# Nanobody variants against the acetyltransferase WcaF

## The starting design

The target was the colanic acid biosynthesis acetyltransferase WcaF, and the binder was a nanobody (VHH) of 112 residues. All structures and binding effects described here were computed, and none was measured.

Target sequence: MLRLFGAKMGPNCHFYPRSKVWAPWNLICADQVTAGDGVEIYNPAPVTLGSHAILSQEAYLCGATHNYDDPAFPLIAYAMNIGAYAWVCARASVAPGANMAEGSVLGLGSVATRSLEAWTVYAGVPAVKVKERRQFPVSSSNPA

Starting design: EVQLVESGGGLVQAGGSLRLSCVASGIGANVNSMAWYRQPPGNERDWVATIVYELTIYADSVKGRFTVSRDNAKNTLYLQMNSLEPEDTATYYCWDINKLIWGQGTLVTVSS

Modelled complex:
Amino acid sequence: MLRLFGAKMGPNCHFYPRSKVWAPWNLICADQVTAGDGVEIYNPAPVTLGSHAILSQEAYLCGATHNYDDPAFPLIAYAMNIGAYAWVCARASVAPGANMAEGSVLGLGSVATRSLEAWTVYAGVPAVKVKERRQFPVSSSNPA
Amino acid sequence: EVQLVESGGGLVQAGGSLRLSCVASGIGANVNSMAWYRQPPGNERDWVATIVYELTIYADSVKGRFTVSRDNAKNTLYLQMNSLEPEDTATYYCWDINKLIWGQGTLVTVSS
């Protein structure tokens, strides 16, 4: 369904039926991406999901805000990148302007307001570094 | 550590073409998931194009004029820019999506 509306998706991606993508034509997914039930992707600018990225139930990717210091209140959209093997845990949110590097984890119910370092676990509101994640031996090969 | 180095910028007349390169080097370097951004003088960085393996997506302002590609053997990302306009004047940066790493940038100036 998402591909029919312009999403660029590699093989073996699973978007659960109640997941919502604001602008499918602005979504690019590598391979083996999972978006759980109730995930919302608000992407007026592009969202990229890396290989094996996981968005758990009710995770929220917020790709835009407004300039509240301008009386016209204009929309400001930010491209957002969720790296390979990154994990947005259930009910966690990623704010406009934040990116998640490869292997980063945003803990249950947390809000990322700044970009997350590779292979590092963050939690809280606002999310802060909690610990290093064990780096997996990851395949360097590309999907065919 | 992975480093990104852009090249190919310069002065070009409106309507002209230019090809930018971005070479990724260091342990673990690849160009599988990359983006191009540009920063016009006095403005913020704007997204230009993204490539994830063979999948590409472009900003509306460059669609049909710019083409992103990659050469895995050389660990090199390319941006072919055709039909250049003065509004394309900017410093162009490559961006590694997974590592969140910028290159140093290459300046493109399009004269009328």

Residues are numbered sequentially along each chain, without an antibody numbering scheme.

The starting design met the target mainly through CDR2 and CDR3. In CDR2, T50, V52 and L55 gathered around target I28, a strand residue. L55 also reached target K8 and M9, while V52 and Y53 lay against target A30. Binder T56 made a backbone hydrogen bond to target K8, binder I57 met target N26, and framework W47 rested on target P46. In CDR3, I97 lay against target T48 and N81, N98 hydrogen-bonded to the backbone of target A84 and E102, and L100 contacted target N99 and A101.

Each variant carried one binder mutation, made on the best design so far and compared with it.

## CDR2 position 53 and CDR3 position 98

Y53→E was predicted to weaken binding. The CDR2 tyrosine had rested against target A30, N142 and P143. Glutamate gave up those contacts and placed a negative charge near target D31. Repulsion between the two carboxylates probably added to the cost of removing the ring.

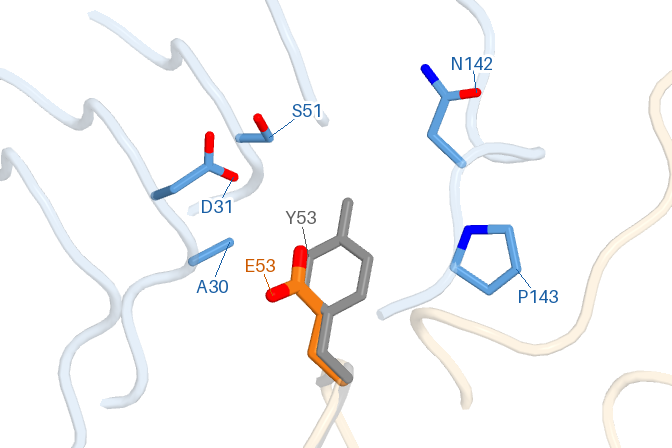
Y53→E beside target A30, D31, N142 and P143, with the old side chain in gray, the new one in orange and target residues in blue. These views use one predicted model apiece and draw its polar contacts as dashes; the text goes by what most predictions agree on, which may be fewer bonds.

N98→I came out far behind in the prediction. The CDR3 asparagine had made a hydrogen bond to the backbone of target A84 and a backbone-to-backbone bond with target E102. With isoleucine, the nanobody could not be placed reliably on the target, so no new contacts could be read. A branched hydrocarbon side chain cannot form hydrogen bonds, and it plausibly suited this polar spot poorly.

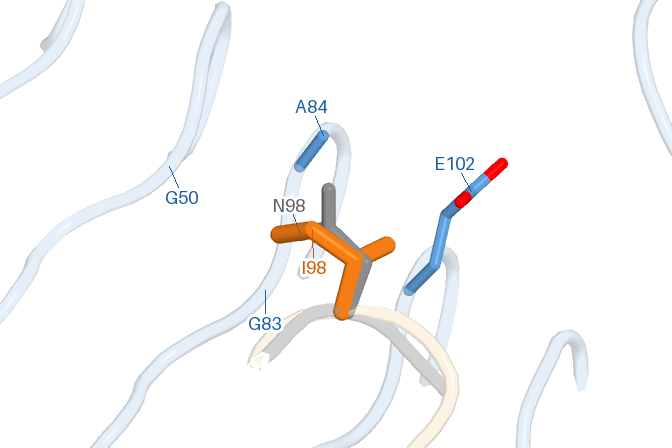
N98→I, laid onto the earlier design's pose, near target G83, A84 and E102.

Y53→V was predicted to bind worse. Valine only grazed target N142 and A144, without reproducing the tyrosine's packing on target A30, N142 and P143. Since an uncharged replacement also fell behind, the reach and broad face of the ring seemed to matter in their own right.

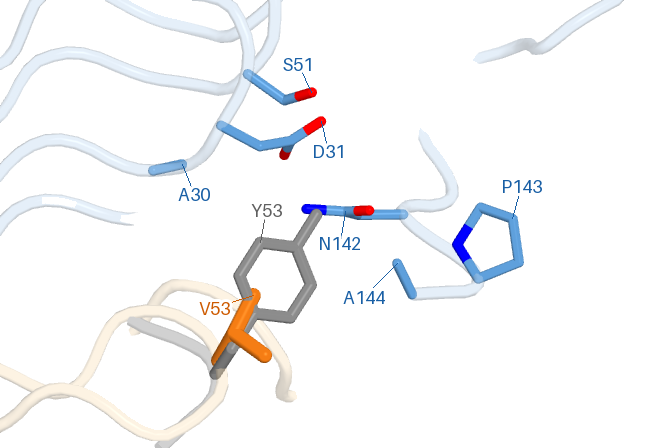
Y53→V with target A30, N142, P143 and A144.

## CDR2 around target I28

L55→F was predicted to strengthen binding. Phenylalanine kept the leucine's contacts with target K8, M9 and I28 and added target G10. Glycine has no side chain, so it leaves backbone accessible to a flat ring, and this wider coverage may explain the gain. Elsewhere, binder N30 gained contact with target S140 and binder V52 with target T48, while binder T56 lost its backbone hydrogen bond to target K8. F55 was carried forward.

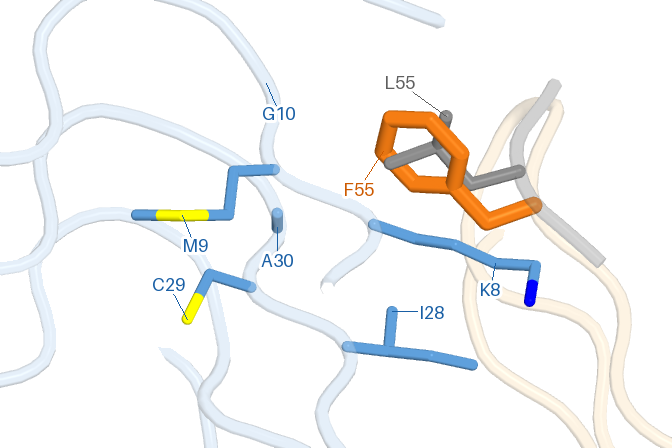
L55→F against target K8, M9, G10 and I28.

With I57→A, the nanobody was predicted to bind far worse. In the best design so far, this CDR2 isoleucine lay against target N26, I28 and P46. Alanine made only marginal contact with target K8, I28 and P46, and its methyl group was probably too short to cover this largely nonpolar patch. The hydrogen bond from binder T56 to target K8 returned but did not make up the loss.

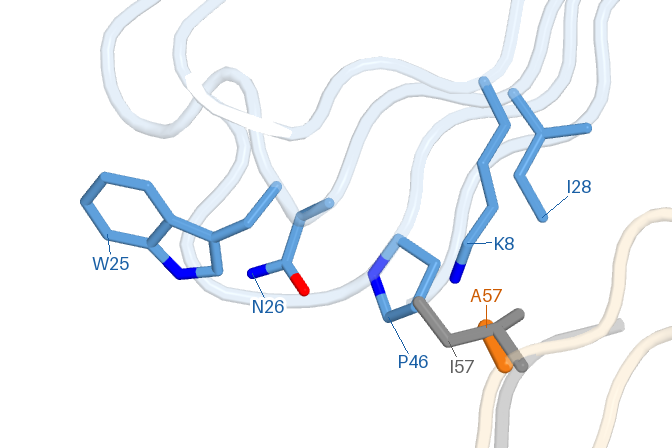
I57→A with target K8, N26, I28 and P46.

## CDR1 and the target's C-terminal tail

N32→Q came out behind in the prediction. The CDR1 asparagine had hydrogen-bonded to the backbone of target S140. Glutamine has the same amide on a chain one carbon longer, yet it lost the bond and merely brushed target S141, suggesting that the shorter length positioned the amide better. CDR2 contacts shifted too: Y53 picked up target G10, P11 and D31, and V52 lost target A30.

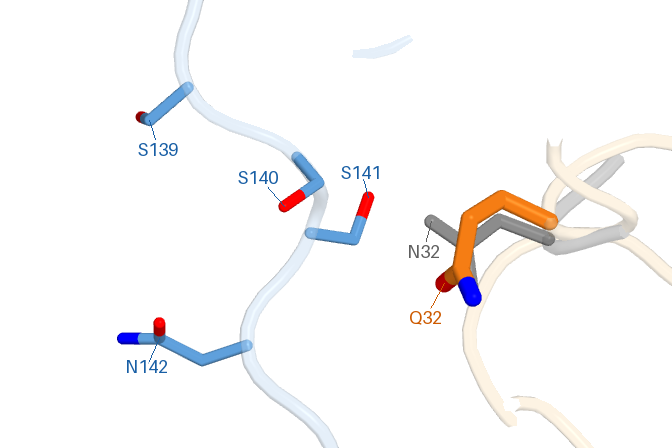
N32→Q beside target S140 and S141.

## CDR3 position 95 and CDR2 position 57

W95→Y was predicted to bind better. Tryptophan had packed against target N99, whereas tyrosine made only light contact with target N81 and N99. Binder L100 gained contact with target M100, and binder N30 lost target S140. The contacts at position 95 did not explain the gain, although a smaller ring may have let CDR3 settle more favorably. Y95 was carried forward.

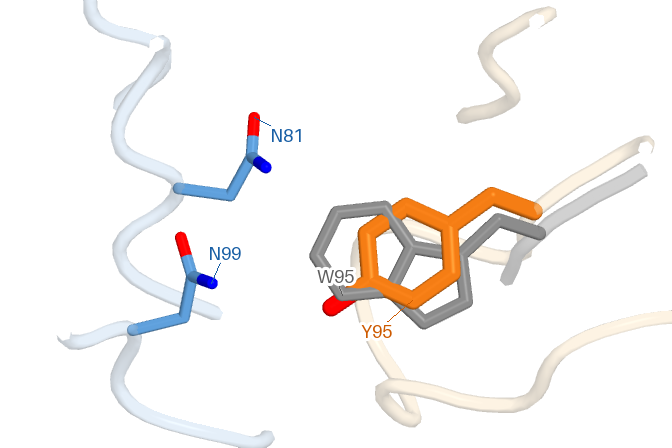
W95→Y near target N81 and N99.

I57→M left predicted binding about the same. Methionine covered target N26, I28 and P46, just as isoleucine had. Taken with the alanine variant, this suggested that the site needed nonpolar bulk but accepted either a branched or an unbranched chain. I57 was retained.

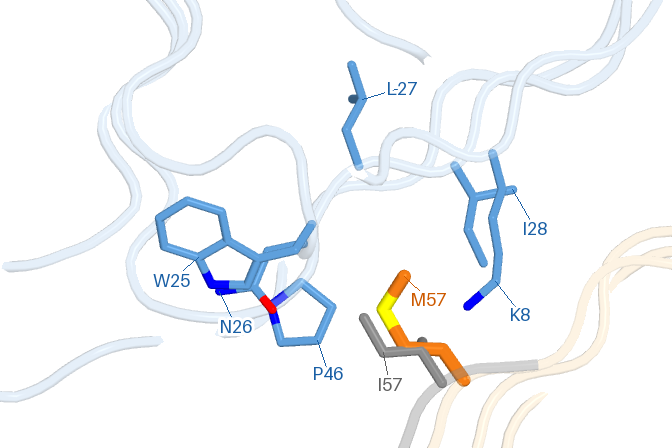
I57→M against target N26, I28 and P46.

Y95→F came out roughly level in the prediction. Like tyrosine, phenylalanine only skimmed target N81 and N99, so the hydroxyl group appeared to contribute little. Binder N98, which by then had an additional hydrogen bond and packing contact with target E102, lost both without an evident net cost. Y95 stayed in place.

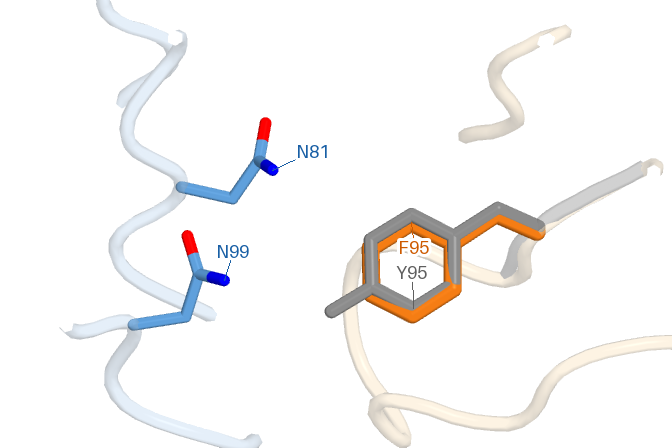
Y95→F near target N81 and N99.

Y95→D was predicted to weaken binding greatly. Aspartate kept only a faint contact with target N81. Binder N98 lost its additional hydrogen bond to target E102, and binder L100 lost target M100. That hydrogen bond had also disappeared with phenylalanine, so it was unlikely to account for the drop. More plausibly, the ring supported the shape of CDR3, or a charge was poorly tolerated in its place.

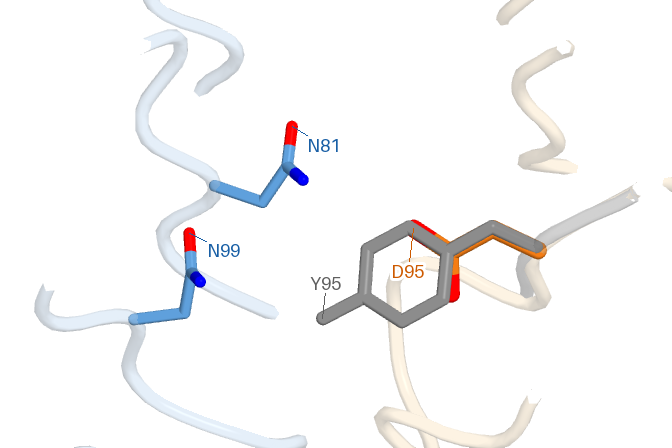
Y95→D with target N81 and N99.

## The loops at target A84 and G10

The variant N98→S was predicted to bind far worse. Serine preserved both hydrogen bonds to target E102, but it lost the bond to the backbone of target A84 and the packing against E102. Binder I57 also lost contact with target P46. Polarity alone was apparently insufficient, and serine was probably too short to bridge the two target loops as asparagine did.

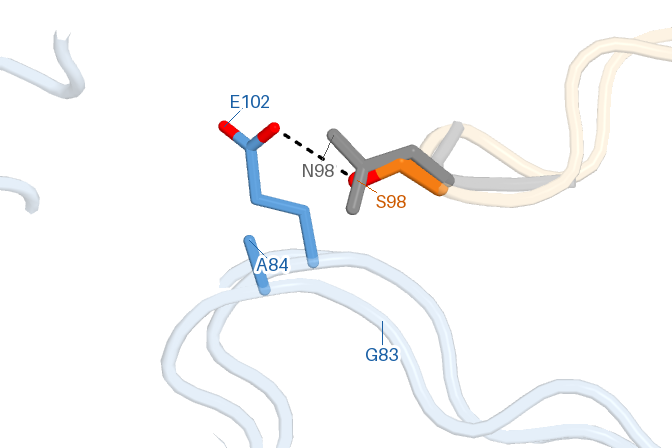
N98→S among target G83, A84 and E102.

F55→I fell far behind in the prediction. Isoleucine still met target K8 and I28 but no longer reached M9 or G10, and binder I57 again lost target P46. The three side chains tried at position 55 followed a consistent pattern: phenylalanine spanned the target's K8–G10 stretch, leucine reached K8 and M9, and isoleucine reached only K8. Coverage of this loop therefore seemed to count for more than hydrophobicity alone.

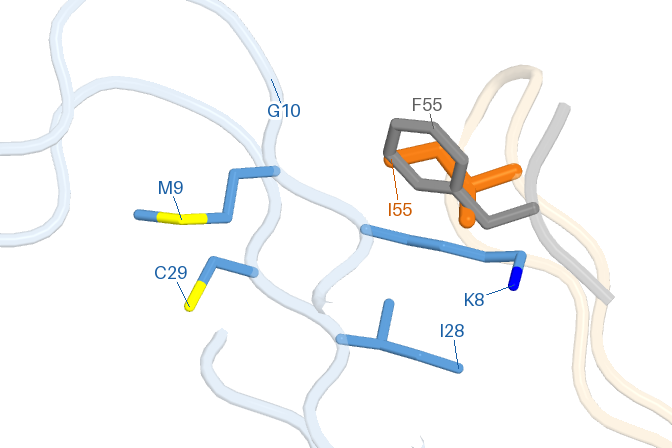
F55→I with target K8, M9, G10 and I28.

## CDR1 position 33 and CDR3 positions 100 and 98

S33→M came out ahead in the prediction. The CDR1 serine had made no consistent contact with the target, while methionine extended to target G50. Its long, flexible side chain probably filled space left open beside the glycine, adding a contact at no apparent cost to the others. M33 was carried forward.

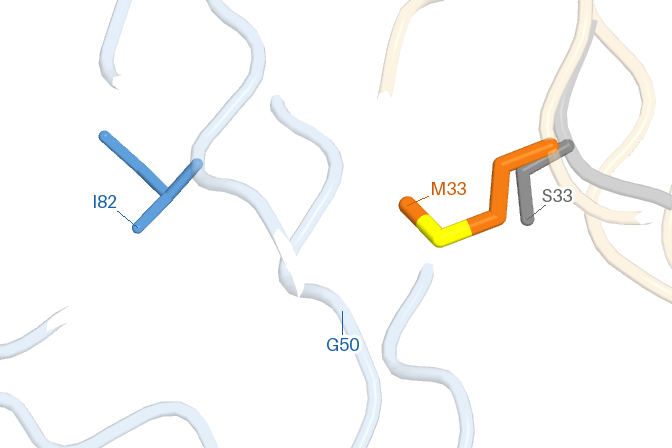
S33→M near target G50 and I82.

L100→G made little difference to predicted binding. The CDR3 leucine had lain against target N99, M100 and A101, and glycine retained only slight contact with A101. Binder V52 and I97 both lost target T48, and binder N98 lost its additional hydrogen bond to target E102. In exchange, binder Y37 and E44 hydrogen-bonded to target N81 and Y78, respectively, and binder Y95 packed against target N81. These gains may have offset the losses. L100 was retained.

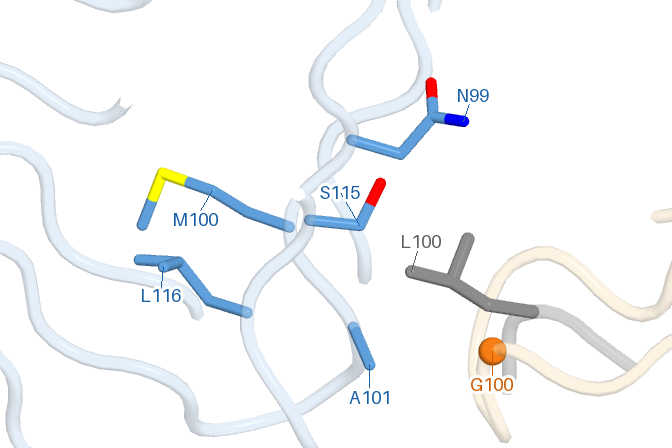
L100→G beside target N99, M100 and A101.

N98→K was predicted to weaken binding severely. The asparagine had linked target A84 and E102, and with lysine no dependable placement of the nanobody emerged. A positive charge might seem a good match for target E102, but lysine is much longer than asparagine and probably could not reproduce its close hydrogen bond to the backbone of target A84.

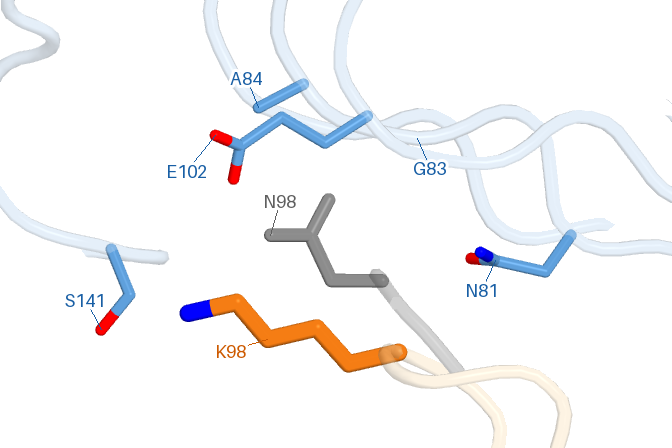
N98→K with target N81, G83, A84 and E102.

## The resulting design

The best design overall carried S33→M/L55→F/W95→Y. It was predicted to bind far better than the starting design, and its interface was modelled with confidence.

Final design: EVQLVESGGGLVQAGGSLRLSCVASGIGANVNMMAWYRQPPGNERDWVATIVYEFTIYADSVKGRFTVSRDNAKNTLYLQMNSLEPEDTATYYCYDINKLIWGQGTLVTVSS

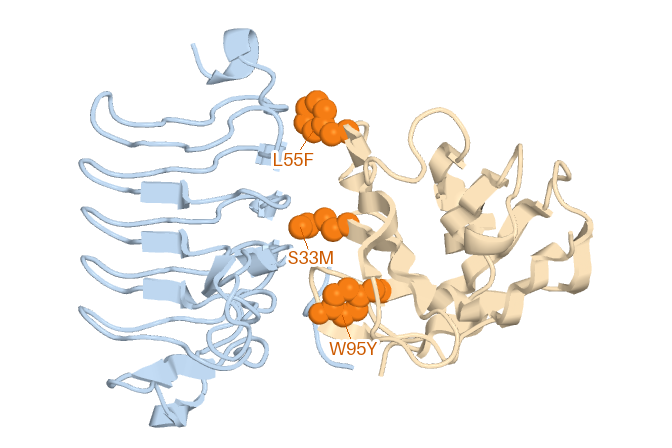
The whole final complex, with the target in pale blue, the binder in pale orange and the side chains that differ from the start as orange spheres.

## What the target wants from a binder

The predictions favored broad nonpolar coverage around target I28. Phenylalanine did best at binder position 55, where it also covered target K8, M9 and G10. Position 57 needed a sizeable hydrophobic side chain, isoleucine or methionine, against target I28 and P46. Binder W47, V52 and I97 supplied further packing on target P46, I28, A30, T48 and N81, but were not varied.

At binder position 98, the predictions strongly favored asparagine, which bonded to the backbone of target A84 and to E102. They also favored tyrosine at 53 beside target A30, asparagine over glutamine at 32, methionine over serine at 33 beside target G50, and a single aromatic ring at 95. Position 100 tolerated the loss of its side chain, with contacts rearranging elsewhere.

The largest predicted losses came from replacing binder N98 with isoleucine, serine or lysine, shortening position 57 to alanine, putting isoleucine at 55, or placing aspartate at 95. The predictions also argued against exchanging the ring at binder position 53 for a small side chain, or for an acidic one next to target D31.